Researcher: The target is the bacterial Co2+/Mg2+ efflux protein ApaG: MQAQIKVTALPKYEPLHEVQGAQHVFSYTIIIENLSKETVQLRRRHWFIADGDIDDREVEGEGVIGEQPILEPGESFEYQSWSPMISEYGSMKGYYTFTTMNNETFKVEIPQFLLMPDYLLN

The starting minibinder is: MVEELFEKYKPIAVAVIRRKDGSVEYKLIYEDEEDESLEEIFNLVYSPEGKKYDSIDIYYPDGKKFEIP

Computed backbone of the complex, before any changes:
């Protein structure tokens, strides 16, 4: 079985909303591309979120944005998410769990990406 | 079902809060309460009850939706 799934994360700082319990909000766009010859279905997500140097949290659940998309060879799926943070910087990484049409399960890594506002990048 | 809530109550956003036990809660968000409503939702993630949630998704009338991881 060959399942090559490419995950791209495009984070953005959202300075327009100040929330007292979470003073910083980031959005990110996730693009999932099925570059394999197999049809696969996204089943679960698992995130490891580092909130600056202060706190780590772990999130695990079914699907993404209420969906468990089926990706045929060459198809992609895109969605957006908001990540509230107490710190002004952090990172996210994790994995998705997929199944093949033969009910075999496999994990696809979400490579670490930084949650960093523009004023800290310089 | 979220579309029906937009038609009937005309909120600016709807939060769909799904628990791991399968229960679903809908929170209607109105313009003058948006910041307070978002703060309440984000605090659920940081509370001890945060581990009981499967997903929290925020829907807008134009079809945009955002998941809180």
């Amino acid at each position: 079985m060959q399942a090559q799934i490419k995950v791209t994360a495009l984070p953005k700082y959202e300075p327009l909303h100040e929330v007292q319990g979470a003073q910083h909000v980031f959005s990110y766009t996730i693009i999932i591309e099925n570059l394999s010859k197999e049809t696969v279905q996204l089943r679960r997500r698992h995130w490891f979120i580092a909130d600056g140097d202060i706190d780590d949290r772990e999130v695990e659940g079914e699907g993404v944005i209420g969906e468990q998309p089926i990706l045929e060879p060459g198809e992609s799926f895109e969605y957006q998410s908001w990540s509230p943070m107490i710190s002004e910087y952090g990172s996210m990484k994790g994995y998705y769990t997929f199944t093949t049409m033969n009910n075999e399960t496999f994990k696809v890594e979400i490579p670490q990406f930084l949650l960093m506002p523009d004023y800290l990048l310089n | 079902m979220v579309e029906e809530l937009f038609e009937k109550y005309k909120p600016i956003a709807v939060a769909v809060i799904r628990r791991k036990d399968g229960s679903v809660e809908y929170k209607l968000i109105y313009e003058d309460e948006e910041d307070e409503s978002l703060e309440e939702i984000f605090n659920l993630v940081y509370s001890p009850e945060g581990k009981k949630y499967d997903s929290i998704d925020i829907y807008y009338p134009d079809g945009k939706k955002f998941e809180i991881p």

Modeller: Every structure and binding outcome here is a computed prediction, not a measurement.

Researcher: What does K65->E, in the binder's fourth strand, do?

Modeller: It is predicted to destabilize the complex. Binder K65 lies against target I65, hydrogen-bonds to its backbone and forms a salt bridge with target E67. The glutamate variant has no reliable placement, plausibly because an attraction becomes a repulsion.

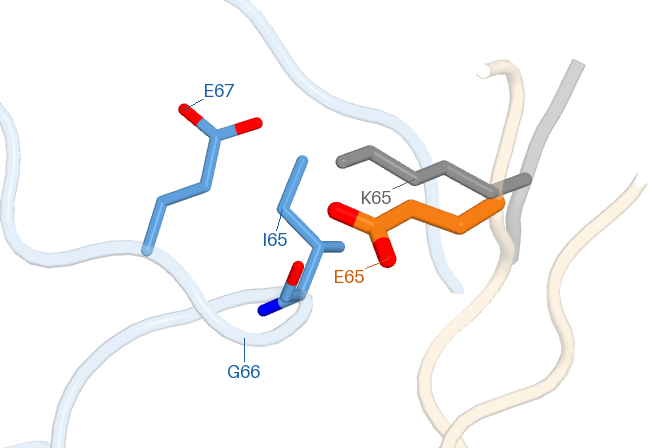
K65->E near target I65, G66 and E67, with the old side chain gray, the new one orange and target residues blue. Here and below, any dashes link polar atoms that lie close in one sampled model; the discussion ignores those that don't recur across predictions.

Researcher: And L38->V/D54->K, in the second helix and third strand?

Modeller: Predicted affinity is lower. Originally, binder L38 touches target W82, while binder D54 hydrogen-bonds with target R45 and the E62 backbone. Lysine might seem a better neighbour for acidic E62, but the variant's placement is uncertain, and neither mutation can be blamed separately.

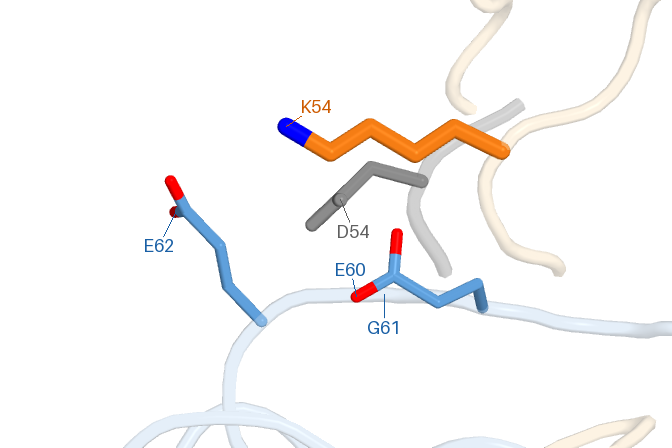
D54->K with target E60, G61 and E62.

Researcher: What about Y60->V, in the third strand?

Modeller: That is a far poorer predicted binder. The tyrosine rests against target W82, which valine may be too short to reach. No dependable bound arrangement emerges to confirm that.

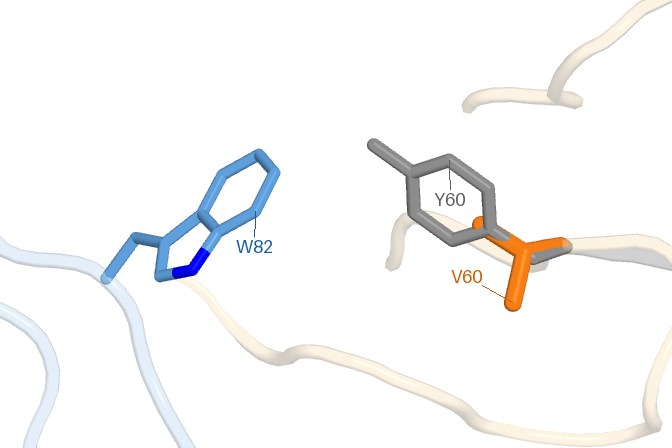
Y60->V laid onto the earlier design's pose, with target W82.

Researcher: How does K65->Y fare?

Modeller: It is predicted to bind much more weakly, so the start remains the running best. The new contacts are uncertain, but neutral tyrosine cannot replace lysine's salt bridge to target E67.

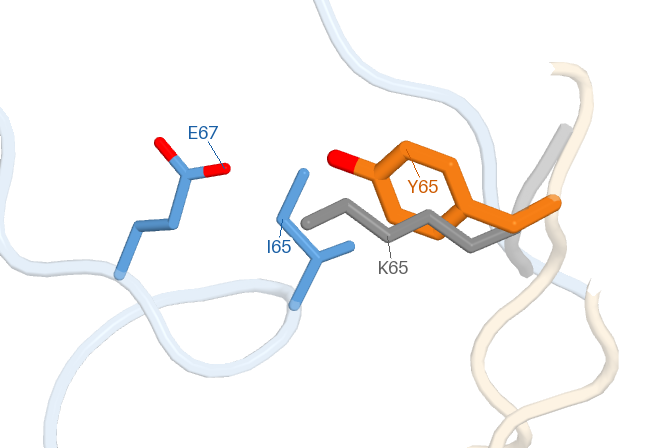
K65->Y with target I65 and E67.

Researcher: What happens with Y46->L, in the second helix?

Modeller: Predicted affinity is much higher, and this becomes the running best. Tyrosine hydrogen-bonds to target D51 and the P84 backbone, and touches R57 and I86. Leucine gives up those bonds and nestles against target P84, M85 and I86. A compact hydrophobic side chain seems to suit this nonpolar patch better.

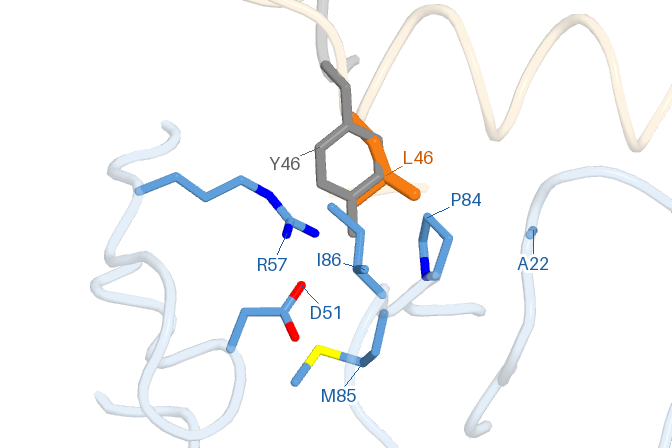
Y46->L with target A22, D51, R57, P84, M85 and I86.

Researcher: And L46->K at that same position?

Modeller: It is predicted to destabilize the complex greatly, so leucine stays. Lysine keeps the contacts with target P84, M85 and I86 and adds a hydrogen bond to Q23, while binder E39 leaves target Q20. Placing a charge against nonpolar residues probably costs more than the bond repays.

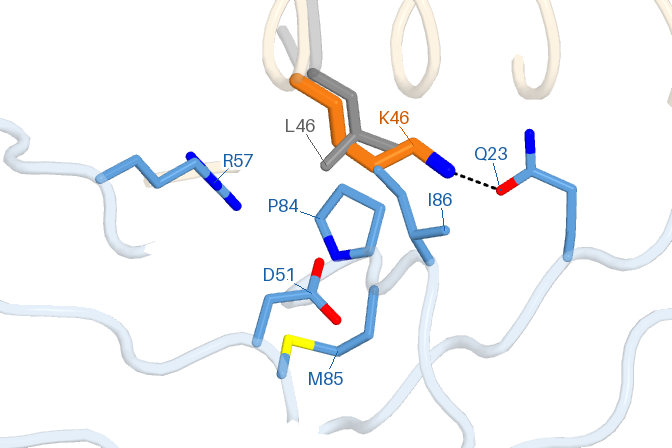
L46->K with target Q23, D51, R57, P84, M85 and I86.

Researcher: What does D35->Y do, earlier in that helix?

Modeller: Predicted affinity is about the same, and D35 stays. Aspartate only grazes target H17, whereas tyrosine lies against it, but the fuller contact brings no evident benefit.

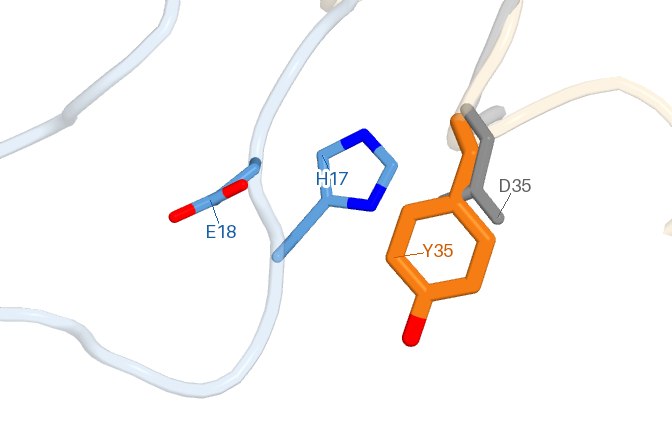
D35->Y with target H17 and E18.

Researcher: And E39->Q, one turn along?

Modeller: Predicted binding hardly changes, so it is not kept. Glutamate touches target V19 and Q20 and hydrogen-bonds to the Q20 backbone, while glutamine merely brushes Q20 and Q23. Those contacts appear to contribute little.

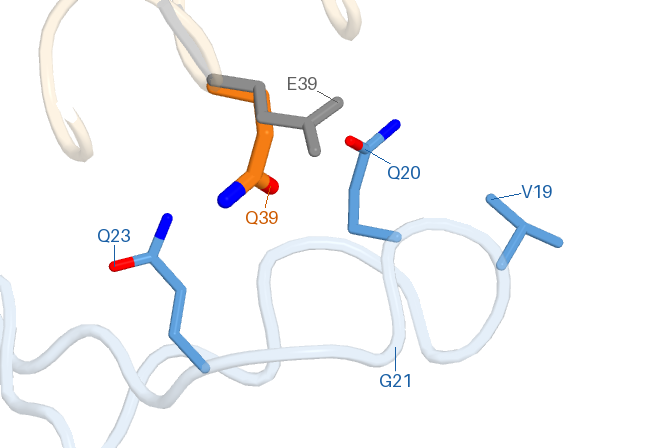
E39->Q with target V19, Q20, G21 and Q23.

Researcher: What about F42->L, in the same helix?

Modeller: It is predicted to bind more weakly. Phenylalanine spans target L16, V25, W82 and P84, but leucine reaches only V19 and P84. Binder I58 also loses target W82, and binder L46 loses target M85. The ring probably fills this hydrophobic space better, and it stays.

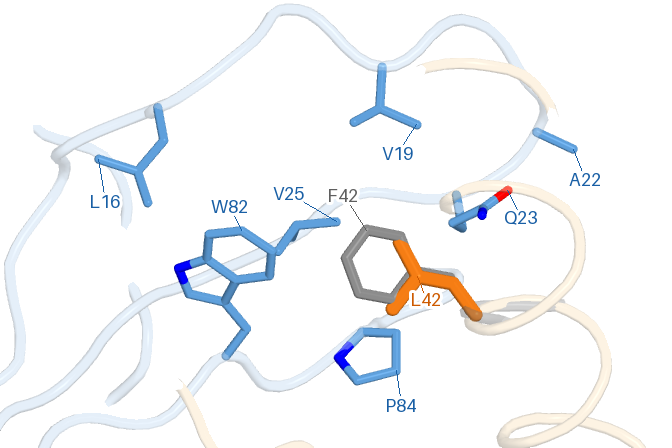
F42->L with target L16, V19, A22, Q23, V25, W82 and P84.

Researcher: How does E67->Q, in the binder's fourth strand, turn out?

Modeller: It is predicted to stabilize the complex and joins L46 in the running best. Glutamine loses the salt bridge to target R45 but keeps the backbone pairing with Q80 and W82 and gains contact with V64. Binder I68 now meets target P84, and binder P69 trades target M92 for V59 and a backbone hydrogen bond to R45. Better seating of the tail may outweigh the lost charge pair.

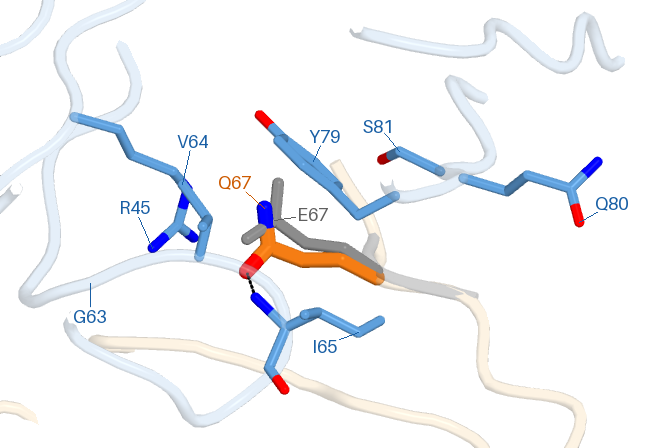
E67->Q with target R45, G63, V64, I65, Y79, Q80 and S81.

Researcher: And F66->V next door?

Modeller: Predicted affinity is essentially unchanged, as is the running best. Phenylalanine touches target Q80 and W82, and valine touches S81 and W82, so a ring seems dispensable here.

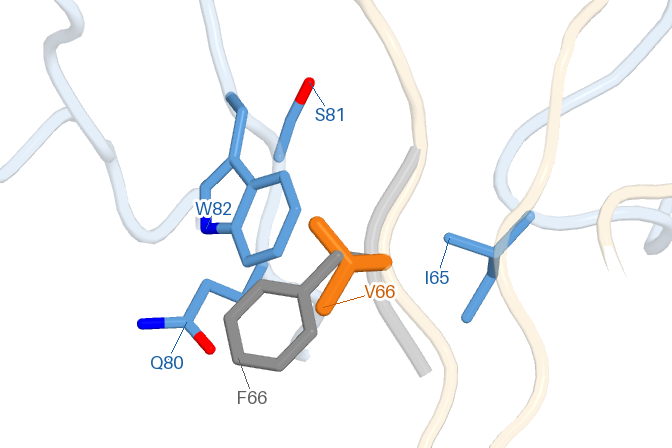
F66->V with target I65, Q80, S81 and W82.

Researcher: What does Y60->G do?

Modeller: It gives a poorer predicted binder and is dropped. Glycine has no side chain to replace tyrosine against target W82 and makes no lasting target contact. As with valine, lost packing is a plausible cause.

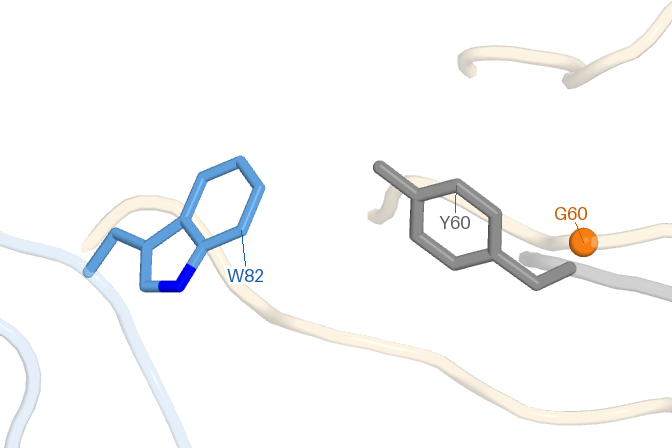
Y60->G with target W82.

Researcher: What about L38->V/Y60->V together?

Modeller: Predicted affinity is far lower, so neither is kept. Both original residues touch target W82, and neither valine holds a contact with the target. Binder Q67 also loses its backbone pairing with target Q80. Uncovering W82 may be the problem, though this step cannot apportion the loss.

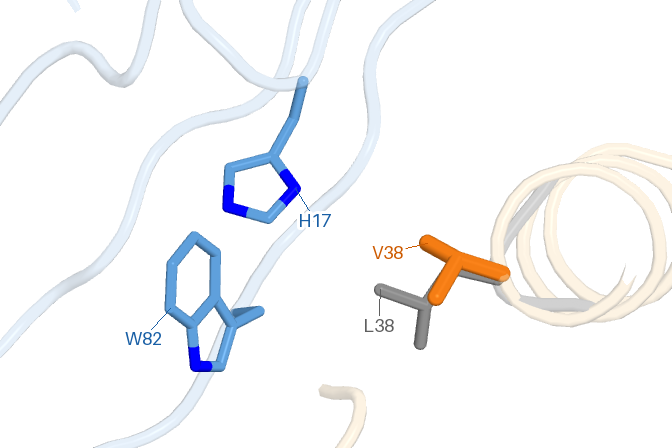
L38->V with target H17 and W82.

Researcher: And D57->V/F66->V, in the third and fourth strands?

Modeller: The pair is predicted to bind more tightly, and both enter the running best. Binder V57 touches target I65, as aspartate does, and binder V66 again meets target S81 and W82. Binder Q67 shifts its packing from target V64 and I65 to Y79. Since F66->V alone changes little, D57->V probably supplies the gain, by itself or with V66, perhaps by giving I65 a nonpolar partner.

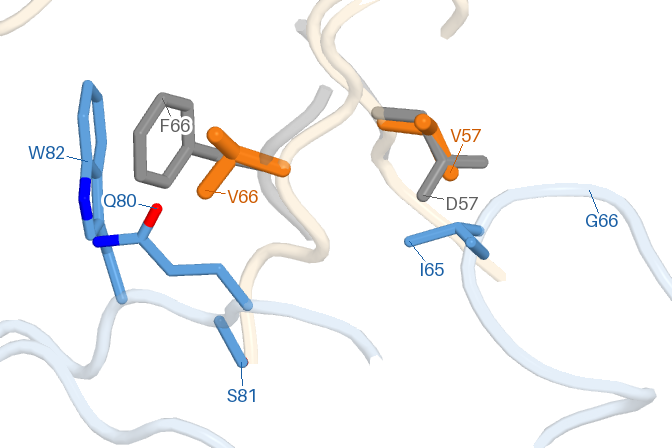
D57->V/F66->V with target I65, G66, Q80, S81 and W82.

Researcher: What happens with E39->R, back in the second helix?

Modeller: Predicted binding stays level, and E39 remains. Glutamate now only skims target Q20 and Q23. The arginine rests on target V19 and makes a backbone hydrogen bond to Q23, again suggesting that contacts from this position matter little.

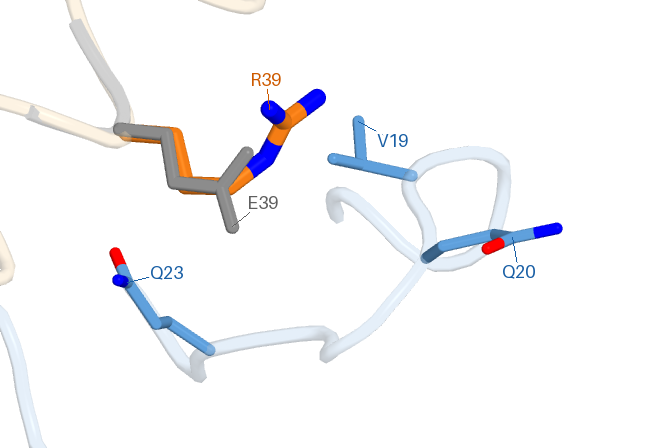
E39->R with target V19, Q20 and Q23.

Researcher: How does K65->W fare?

Modeller: It is a much poorer predicted binder. Tryptophan lies against target V64, I65, F77 and Y79, but forfeits lysine's salt bridge to target E67 and hydrogen bond to the I65 backbone. Together with glutamate and tyrosine, it suggests that positive charge counts for more than bulk here.

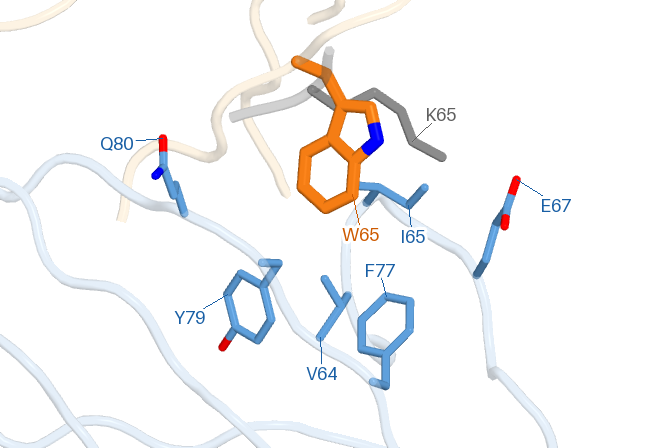
K65->W with target V64, I65, E67, F77, Y79 and Q80.

Researcher: Which design is best overall?

Modeller: The one carrying Y46->L/D57->V/F66->V/E67->Q, with a confidently modelled interface and far higher predicted affinity than the start: MVEELFEKYKPIAVAVIRRKDGSVEYKLIYEDEEDESLEEIFNLVLSPEGKKYDSIVIYYPDGKKVQIP

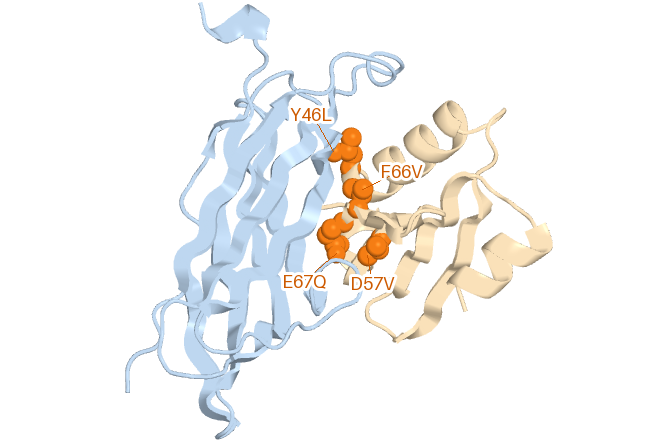
The whole final complex, with the target pale blue, the binder pale orange and side chains that differ from the start as orange spheres.

Researcher: What does this target want from a binder?

Modeller: The predictions favor hydrophobic cover for target W82 and the P84 to I86 patch, with phenylalanine at binder position 42 and leucine at 46. They also favor keeping binder Y60, although its W82 contact is not evident in the final model, and probably L38, which is changed only in pairs.

Along the binder's strands, they favor lysine at 65 facing target E67, neutral glutamine at 67 with its backbone paired to target Q80 and W82, and valine at 57 beside target I65, at least alongside binder V66. Binder positions 35, 39 and 66 tolerate the substitutions tried. The predictions argue against an acidic or aromatic residue at 65, lysine at 46, and smaller side chains at 42 or 60.